# Designing a minibinder for a cupin's strand edge and hydrophobic patch

The edge of a beta strand offers backbone hydrogen bonds with strict geometry, while a hydrophobic patch calls for nonpolar side chains of matching shape. A site on a cupin type-2 domain-containing protein from Bacteroidota presents both, bordered by charged residues, and a 92-residue minibinder has to meet them with a single fold. All structures and rankings here come from computed predictions, not from measurements.

Target sequence: MTKFEKGKVFKATEVIDYTDGGVVSKEFIHSNAGSVTVFSFDAGQGLSEHTAPYDALLQVIDGVMELTVEDKVFDIKSGESFVIPSGARHSVKANERFKMVITMIRG

Starting binder: GVDEIREVILTDPDGNILAKGPAEEIDPTKIISLFTGKLTLEDLMNGLYITLVDKDGKIFSDEELDNYEFTIVAKKDANGKEVFELEVTDLN

Backbone model:
Amino acid sequence: MTKFEKGKVFKATEVIDYTDGGVVSKEFIHSNAGSVTVFSFDAGQGLSEHTAPYDALLQVIDGVMELTVEDKVFDIKSGESFVIPSGARHSVKANERFKMVITMIRG
Amino acid sequence: GVDEIREVILTDPDGNILAKGPAEEIDPTKIISLFTGKLTLEDLMNGLYITLVDKDGKIFSDEELDNYEFTIVAKKDANGKEVFELEVTDLN
């Protein structure tokens, strides 16, 4: 359970910093019904191919994310979004650094 | 404050313990716990539960947790193994 301060106006890009050679995460919301999490990926970072049991809404808020879903490659730019279907194989690559918000609904 | 935190426990949404480890105070407002080879980035994307244990073995309440910010950093070590660092920062 990760707590984020409620009841304040914030900019998602400002609440998380890049780390050289790393990936950073911070949860905005966490409950039995799902989660909303912000990530930053330094250039060269990524997430190897995997699946998830729930749909995932990915919203890029800084930079460009390379998302591969079922062997199709998408470049997702700041202000753009993608819904990864439950069970779809996907991977993430940061050719340049980026930040994104992930919303996952469980149920 | 952070000086009361001795152990961090990370669980998945089903309650399985994914990792636990000691808290290391790095300044009066921040502790770090390191986890090597026990977590994946998929675990972060699916959400984690964080439990803090004080020096007396007591679990921090939800109200006490409201005083802290939690940030997870994933990096590779010199051998290429994924290392996860939980940073707990006192908001006050």
């Amino acid at each position: 359970m990760t707590k984020f301060e409620k009841g304040k106006v914030f900019k998602a890009t400002e609440v998380i910093d890049y780390t050289d050679g790393g990936v950073v995460s911070k949860e905005f919301i966490h409950s039995n019904a799902g989660s909303v999490t912000v990530f930053s990926f330094d250039a060269g970072q990524g997430l190897s191919e995997h699946t998830a049991p729930y749909d995932a809404l990915l919203q890029v808020i800084d930079g460009v994310m390379e998302l591969t879903v079922e062997d199709k490659v998408f470049d997702i730019k700041s202000g753009e979004s993608f819904v990864i279907p439950s069970g779809a194989r996907h991977s993430v690559k940061a050719n340049e650094r980026f930040k994104m918000v992930i919303t996952m609904i469980r149920g | 404050g952070v000086d009361e935190i001795r152990e961090v426990i990370l669980t998945d949404p089903d309650g399985n313990i994914l990792a636990k480890g000691p808290a290391e105070e790095i300044d009066p407002t921040k502790i770090i716990s390191l986890f090597t080879g026990k977590l994946t980035l998929e675990d972060l994307m699916n959400g984690l539960y964080i439990t803090l244990v004080d020096k007396d073995g007591k679990i921090f309440s939800d109200e006490e947790l409201d005083n802290y910010e939690f940030t997870i950093v994933a990096k590779k070590d010199a051998n290429g193994k994924e290392v996860f660092e939980l940073e707990v920062t006192d908001l006050n």

Initially, Ile72 and Ala74 in the binder's sixth strand pair with the backbones of target Ser25 and Val23. Its first helix sets Leu41, Leu44 and Met45 against target Val23, Phe39, Leu47 and Ile102. Every mutation below is in the binder. Each variant is built from and compared with the reference, meaning the best design so far.

## The pairing strand and its surroundings

The first variant combines Thr29Asn, in a loop with no stable target contact, and Val73Tyr, where the strand's valine rests against target Thr19 and Val24. It ranks better and becomes the reference. Tyr73 retains the Val24 contact, and binder Leu48 and Lys75 gain hydrogen bonds to target His30 and Thr19, respectively. The ring may cover the target strand more fully, although neither mutation is tested alone.

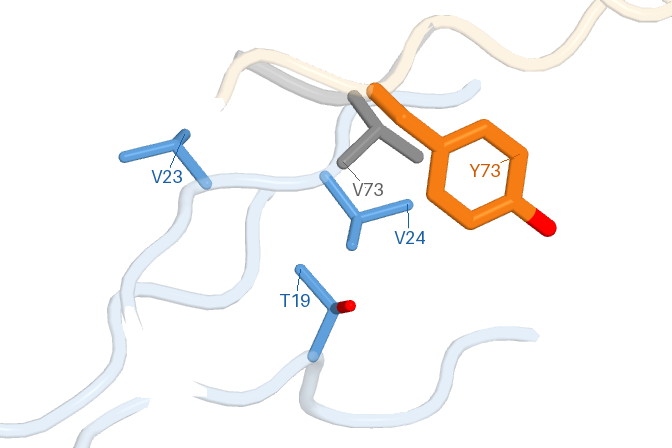
Val73Tyr with target Thr19, Val23 and Val24, showing the old side chain in gray, the new in orange and the target's residues in blue. In every panel, a dashed line is a polar contact in that particular model; the discussion ignores those that don't recur across predictions.

Ser61Thr and Glu82Trp alter a loop and the seventh strand, at positions that make no lasting contact with the target. The pair ranks better, so both are carried forward. Thr61 remains out of contact and Trp82 only grazes target Gln45, which does little to explain the gain.

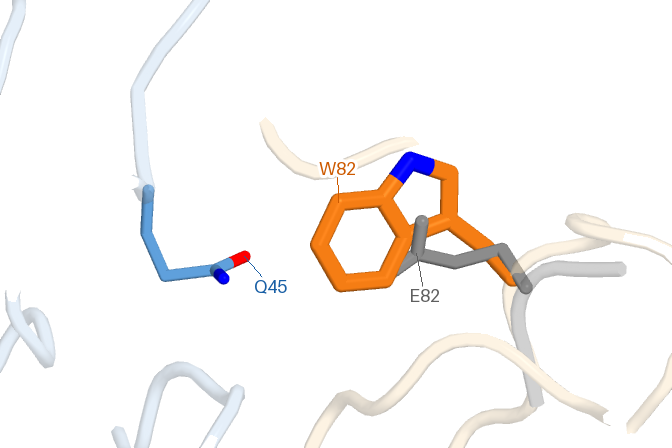
Glu82Trp with target Gln45.

## The first helix and the strand edge

Leu44Ala shortens a helix residue lying against target Phe39, while Ile72Lys adds a charge where the backbone pairs with target Ser25. This variant ranks far worse, and no reliable bound arrangement emerges. Lost hydrophobic contact, a poorly accommodated charge or both could be responsible.

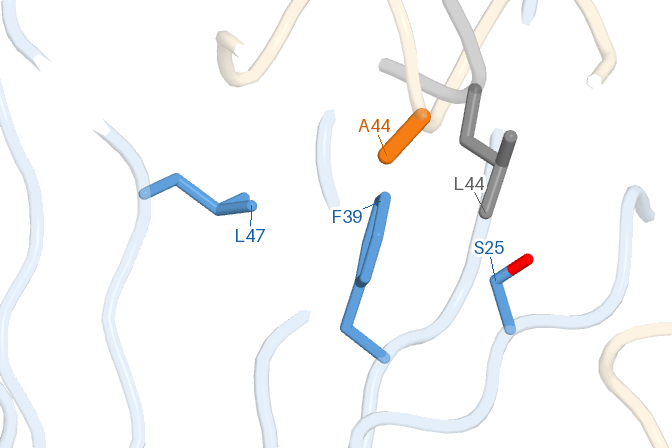
Leu44Ala with target Ser25, Phe39 and Leu47.

Ile72Tyr places an aromatic ring on the same partner of target Ser25. The ranking is essentially unchanged, and the reference keeps isoleucine. The backbone bond survives, and binder Thr71 adds a hydrogen bond to target Lys26. Tyrosine, like isoleucine, suits beta strands, which may explain the tolerance.

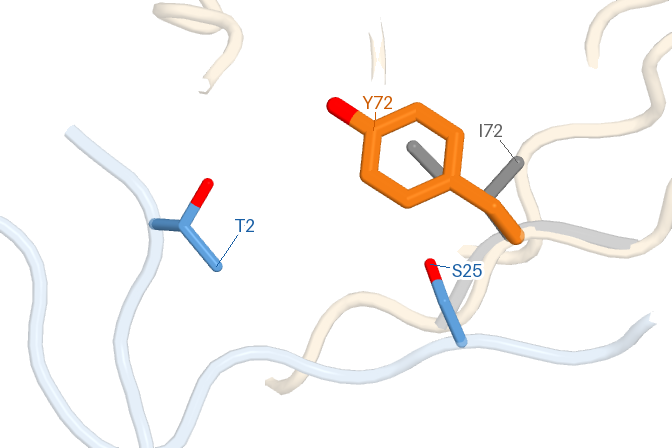
Ile72Tyr with target Thr2 and Ser25.

Asn46Ala changes a first-helix residue whose backbone bonds to target Arg106, and Leu65Ile changes a second-helix residue that brushes target Met1 and Lys3. The variant ranks about level and is set aside. Ala46 keeps the bond, which needs no particular side chain. Ile65 settles against target Met1, but binder Leu48 and Ile50 lose their backbone bonds to target His30 and Met1, so gains and losses may cancel.

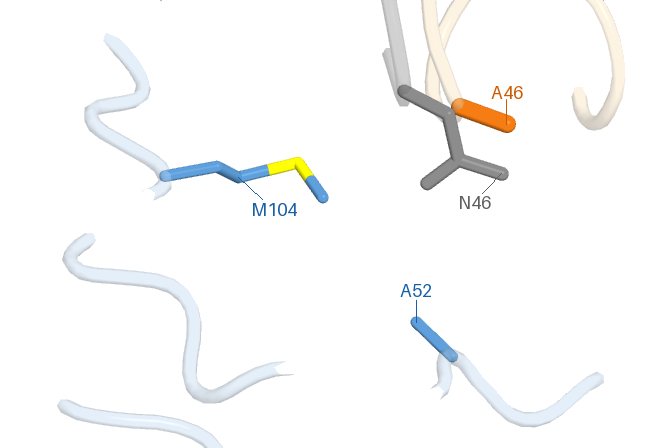
Asn46Ala with target Ala52 and Met104.

Ile72Pro returns to the residue paired with target Ser25. It ranks far worse, and the binder can no longer be placed with confidence. Proline has no amide hydrogen to donate and its ring restricts the backbone, so it probably disrupts the strand pairing.

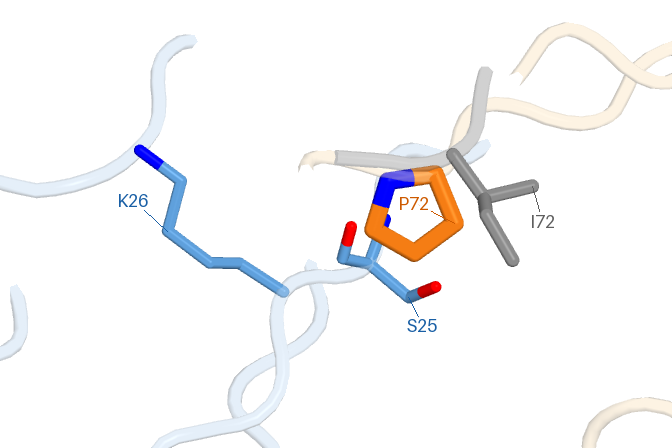
Ile72Pro, overlaid on the reference's pose, with target Ser25 and Lys26.

Leu41Ala trims a side chain touching target Val23 and Leu47. It comes with Tyr49Glu, replacing a fifth-strand ring that leans on target His30 and hydrogen-bonds to target Asn32. The ranking hardly moves, and neither is kept. Ala41 only skims Leu47, but Glu49 touches and hydrogen-bonds to His30, and binder Glu42 bonds to the backbone of target Ser48. These polar contacts may offset the lost packing.

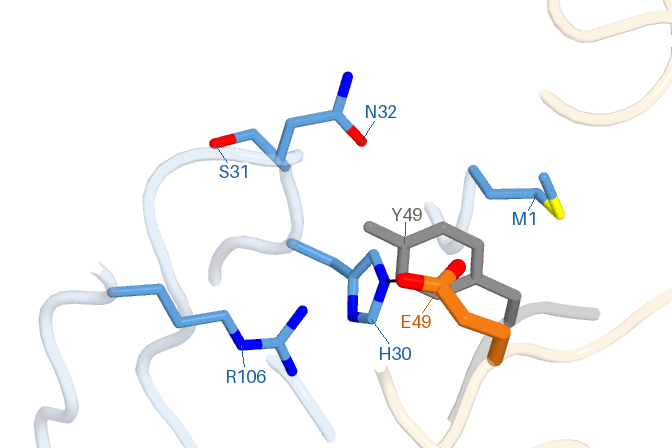
Tyr49Glu with target Met1, His30, Ser31, Asn32 and Arg106.

## Along the target's Val23 to Ser25 segment

Tyr73Pro replaces the ring lying over target Val24. The result ranks far worse. Pro73 makes only glancing contact with target Val23 and Val24, and binder Leu48, Tyr49 and Ile50 all lose hydrogen bonds to the target. Such distant losses suggest that a distorted strand shifts the whole binder.

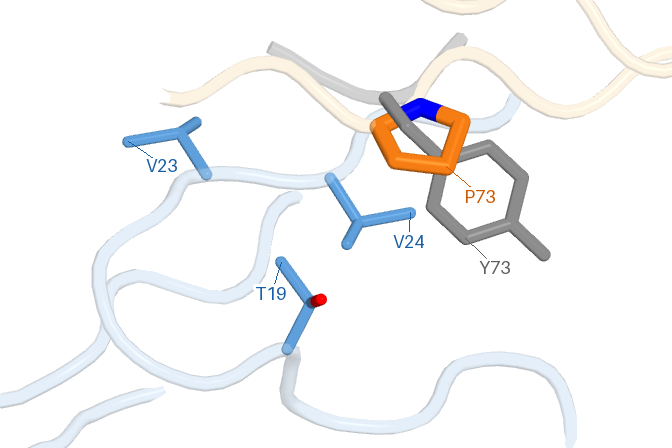
Tyr73Pro with target Thr19, Val23 and Val24.

With Ala74Phe, the residue paired with target Val23 becomes much larger. This variant ranks worse. The backbone bond persists and the first helix gains some packing, but binder Pro13 leaves target Arg106, and binder Leu48 and Tyr49 lose hydrogen bonds. The ring may fit only by displacing other parts of the interface.

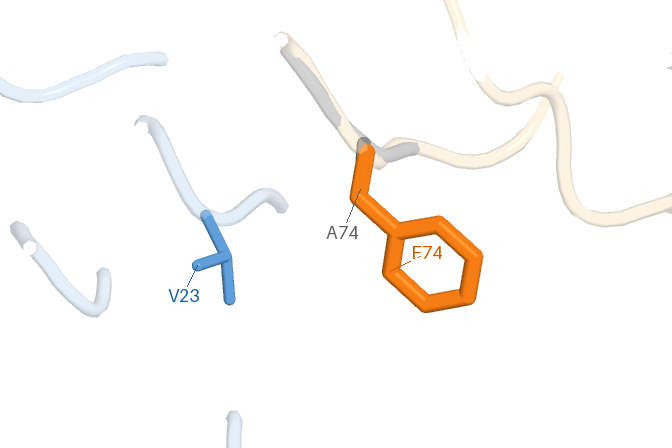
Ala74Phe with target Val23.

Ala74Leu, again opposite target Val23, is joined by Leu48Phe, at a loop residue whose backbone bonds to target His30. Together they rank far worse. Leu74 stays paired, but Phe48 has no stable contact, and binder Pro13 and Ile50 also lose interactions. Bulk at position 74 is again a plausible cause, though its share cannot be separated from the loop's.

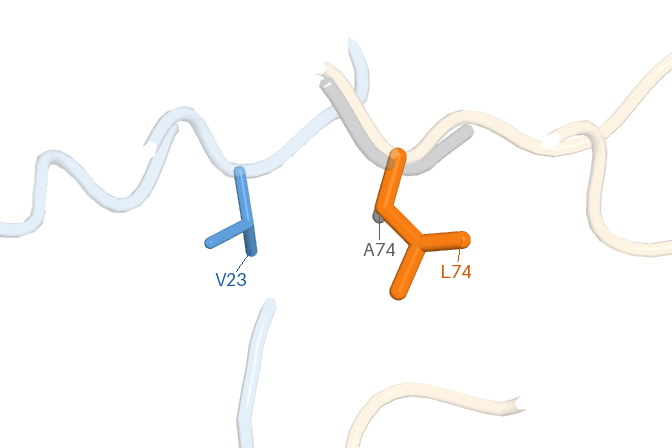
Ala74Leu with target Val23.

Ile72Gln gives the partner of target Ser25 a flexible polar side chain. It ranks worse, even though Gln72 keeps the backbone bond and adds a hydrogen bond to Ser25. Polar groups must give up water to make such bonds, so the net benefit can be small. Given the tolerance for tyrosine, this position appears to prefer largely nonpolar residues that favor strands.

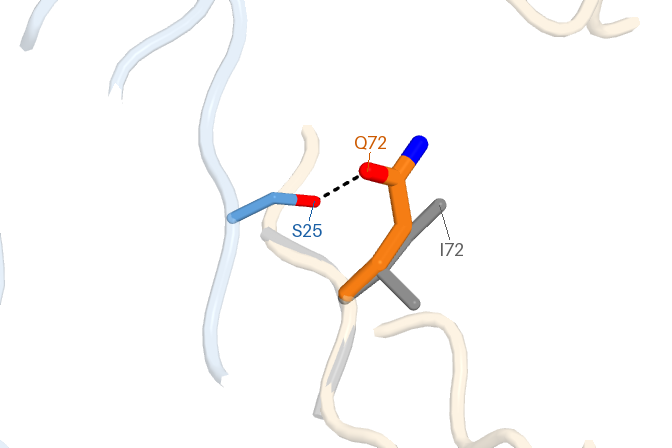
Ile72Gln with target Ser25.

Met45Pro replaces a helix residue nestled among target Phe39, Leu47 and Ile102, while Thr71Val changes a strand residue touching target Lys26. The variant ranks about the same and is not adopted. Pro45 still meets Phe39 and Ile102 and gains a backbone bond to target Ser35. Val71 stays against Lys26, and binder Trp82 reaches target Val23. Proline may be tolerated because it falls near the helix's end, or the other changes may compensate.

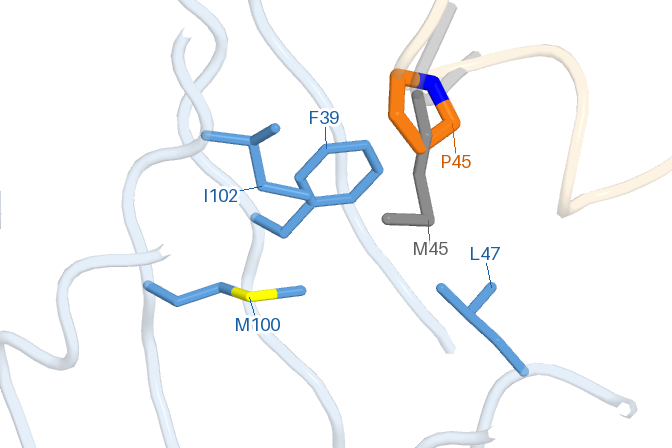
Met45Pro with target Phe39, Leu47, Met100 and Ile102.

Tyr73Asp exchanges the ring on target Val24 for a short acid, and it ranks far worse. Asp73 touches and hydrogen-bonds to target Thr19 but gives up Val24, and the hydrogen bonds lost with Tyr73Pro disappear again. Aspartate probably covers valine poorly, and like proline it is ill suited to a strand.

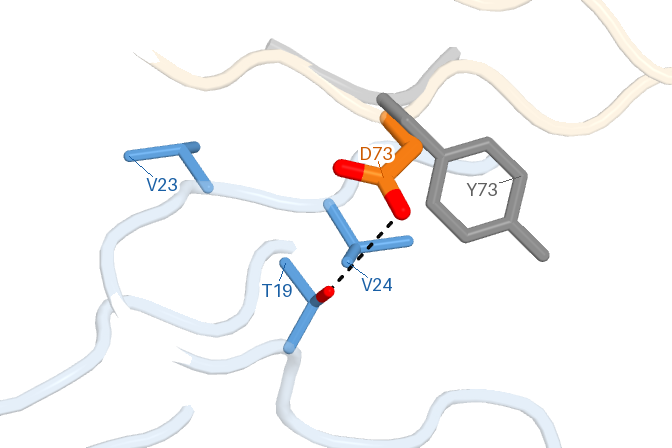
Tyr73Asp with target Thr19, Val23 and Val24.

## The target's N-terminus and the neighboring strand

Leu65Lys puts a positive charge on the second helix, where leucine lightly touches target Met1 and Lys3. It ranks far better and becomes the reference. Lys65 itself has no persistent target contact. However, binder Asp66 forms a salt bridge with target Lys6, binder Glu69 meets target Lys3, and the backbone of binder Pro13 bonds to target Arg106, while binder Asn46, Tyr49 and Ile50 lose hydrogen bonds. Since the variant with isoleucine here brings no gain, a side chain comfortable in water may let the nearby acidic residues settle against the target's lysines.

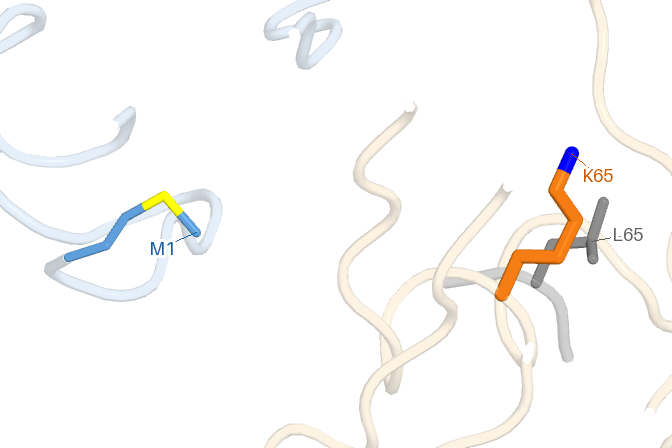
Leu65Lys with target Met1.

On this background, Thr61Ser restores a loop residue outside the interface, and Tyr73Pro removes a ring now touching target Thr19 and Val24. The combination ranks far worse. Ser61 has no stable contact, Pro73 scarcely reaches target Val23 and Val24, and the new bonds from binder Pro13 and Asp66 vanish. Proline is the likely cause, given its earlier effect alone.

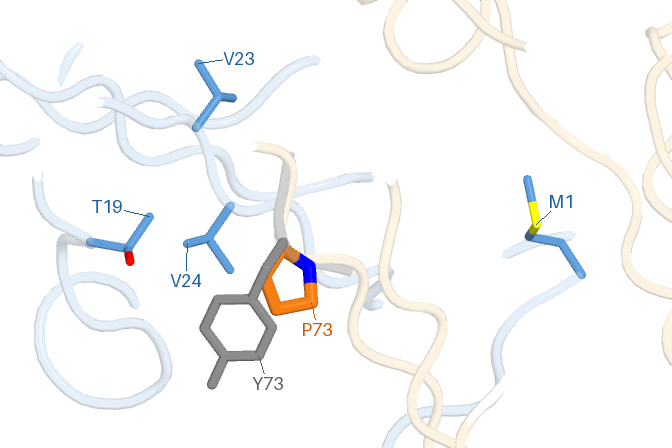
Tyr73Pro with target Met1, Thr19, Val23 and Val24.

Near the binder's C-terminus, Leu91Pro alters a loop residue resting against target Lys3 and Glu5. It ranks worse. Pro91 keeps only Lys3, and the backbone bond to target Arg106 passes from binder Pro13 to binder Asn46. Leucine's longer reach may help hold the target's N-terminal segment.

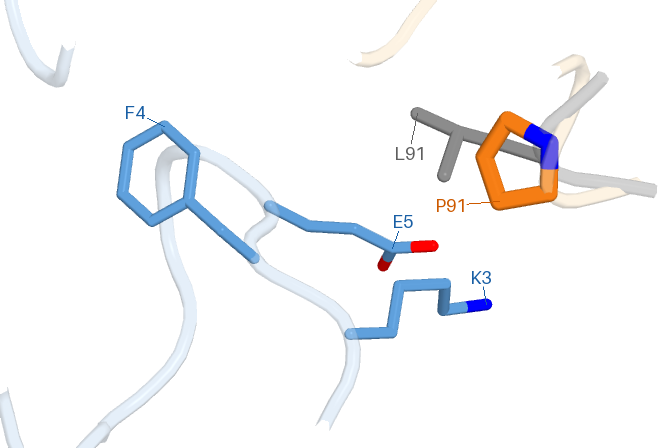
Leu91Pro with target Lys3, Phe4 and Glu5.

## The hydrophobic patch and its rim

Leu41His and Met45Leu both change the first helix, where the leucine touches target Val23 and Leu47 and the methionine spans target Phe39, Leu47, Met100 and Ile102. This pair ranks worse. His41 bonds to the backbone of target Gly46 but loses Val23, while Leu45 trades Met100 and Ile102 for target His50. Shallower hydrophobic contact could explain this, since the tolerated Pro45 still reaches Ile102, but either mutation may be responsible.

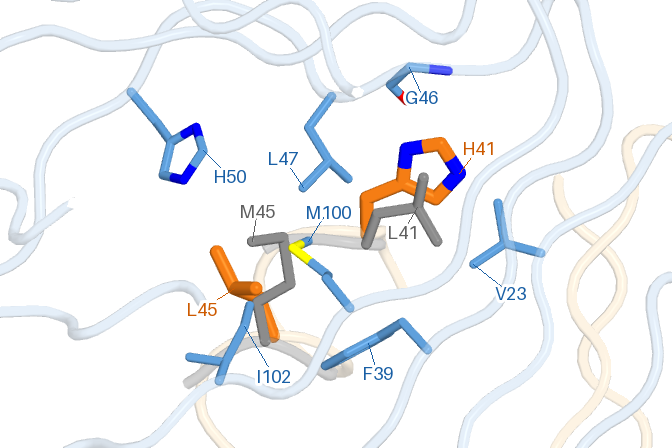
Met45Leu and Leu41His with target Val23, Phe39, Gly46, Leu47, His50, Met100 and Ile102.

Glu42Asp shortens a helix residue lying against target His50, and Phe70Thr replaces a strand residue in faint contact with target Ser25 and Lys26. The ranking holds about steady, leaving the reference in place. Asp42 keeps His50 and Thr70 remains marginal, suggesting that neither contact needs the larger side chain.

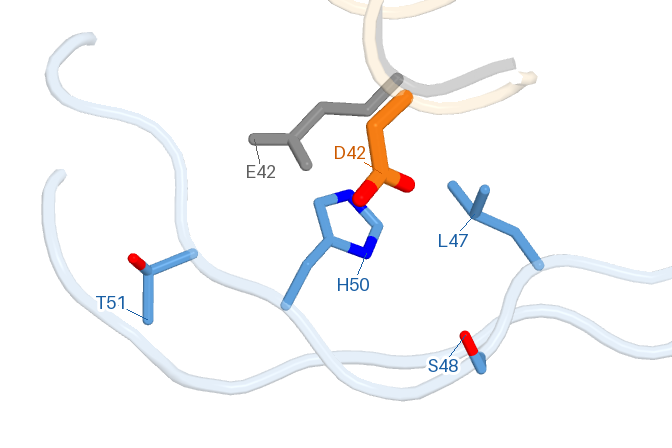
Glu42Asp with target Leu47, Ser48, His50 and Thr51.

## The whole interface

The best design overall is the Leu65Lys variant, which also carries Thr29Asn, Ser61Thr, Val73Tyr and Glu82Trp. It ranks far better than the start, and its interface is predicted with confidence.

Final binder: GVDEIREVILTDPDGNILAKGPAEEIDPNKIISLFTGKLTLEDLMNGLYITLVDKDGKIFTDEEKDNYEFTIYAKKDANGKWVFELEVTDLN

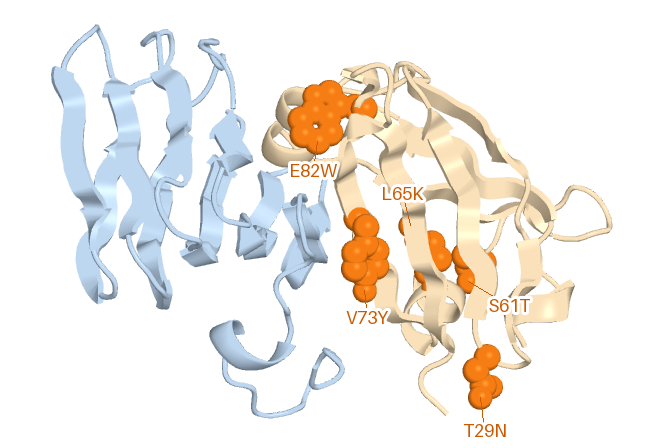
The final complex, with the target pale blue, the binder pale orange and side chains that differ from the start as orange spheres.

The predictions favor an intact binder strand at positions 72 to 74, paired with target Ser25 and Val23. They prefer isoleucine or tyrosine at 72, tyrosine at 73 over target Thr19 and Val24, and a small alanine at 74. The changes to avoid are proline at 72 or 73, glutamine at 72, aspartate at 73 and bulk at 74, even when a new hydrogen bond appears.

Over the hydrophobic patch, the favored design keeps binder Leu41, Leu44 and Met45, although paired mutations leave their individual importance uncertain and show some latitude at 41 and 45. Around the rim, the predictions favor lysine at binder position 65, acidic Asp66 and Glu69 facing the target's lysines, and Leu91 rather than proline beside target Lys3 and Glu5. Binder Pro13 and Asp14 complete the modelled interface at target Arg106, as do binder Leu48 and Tyr49 at target His30.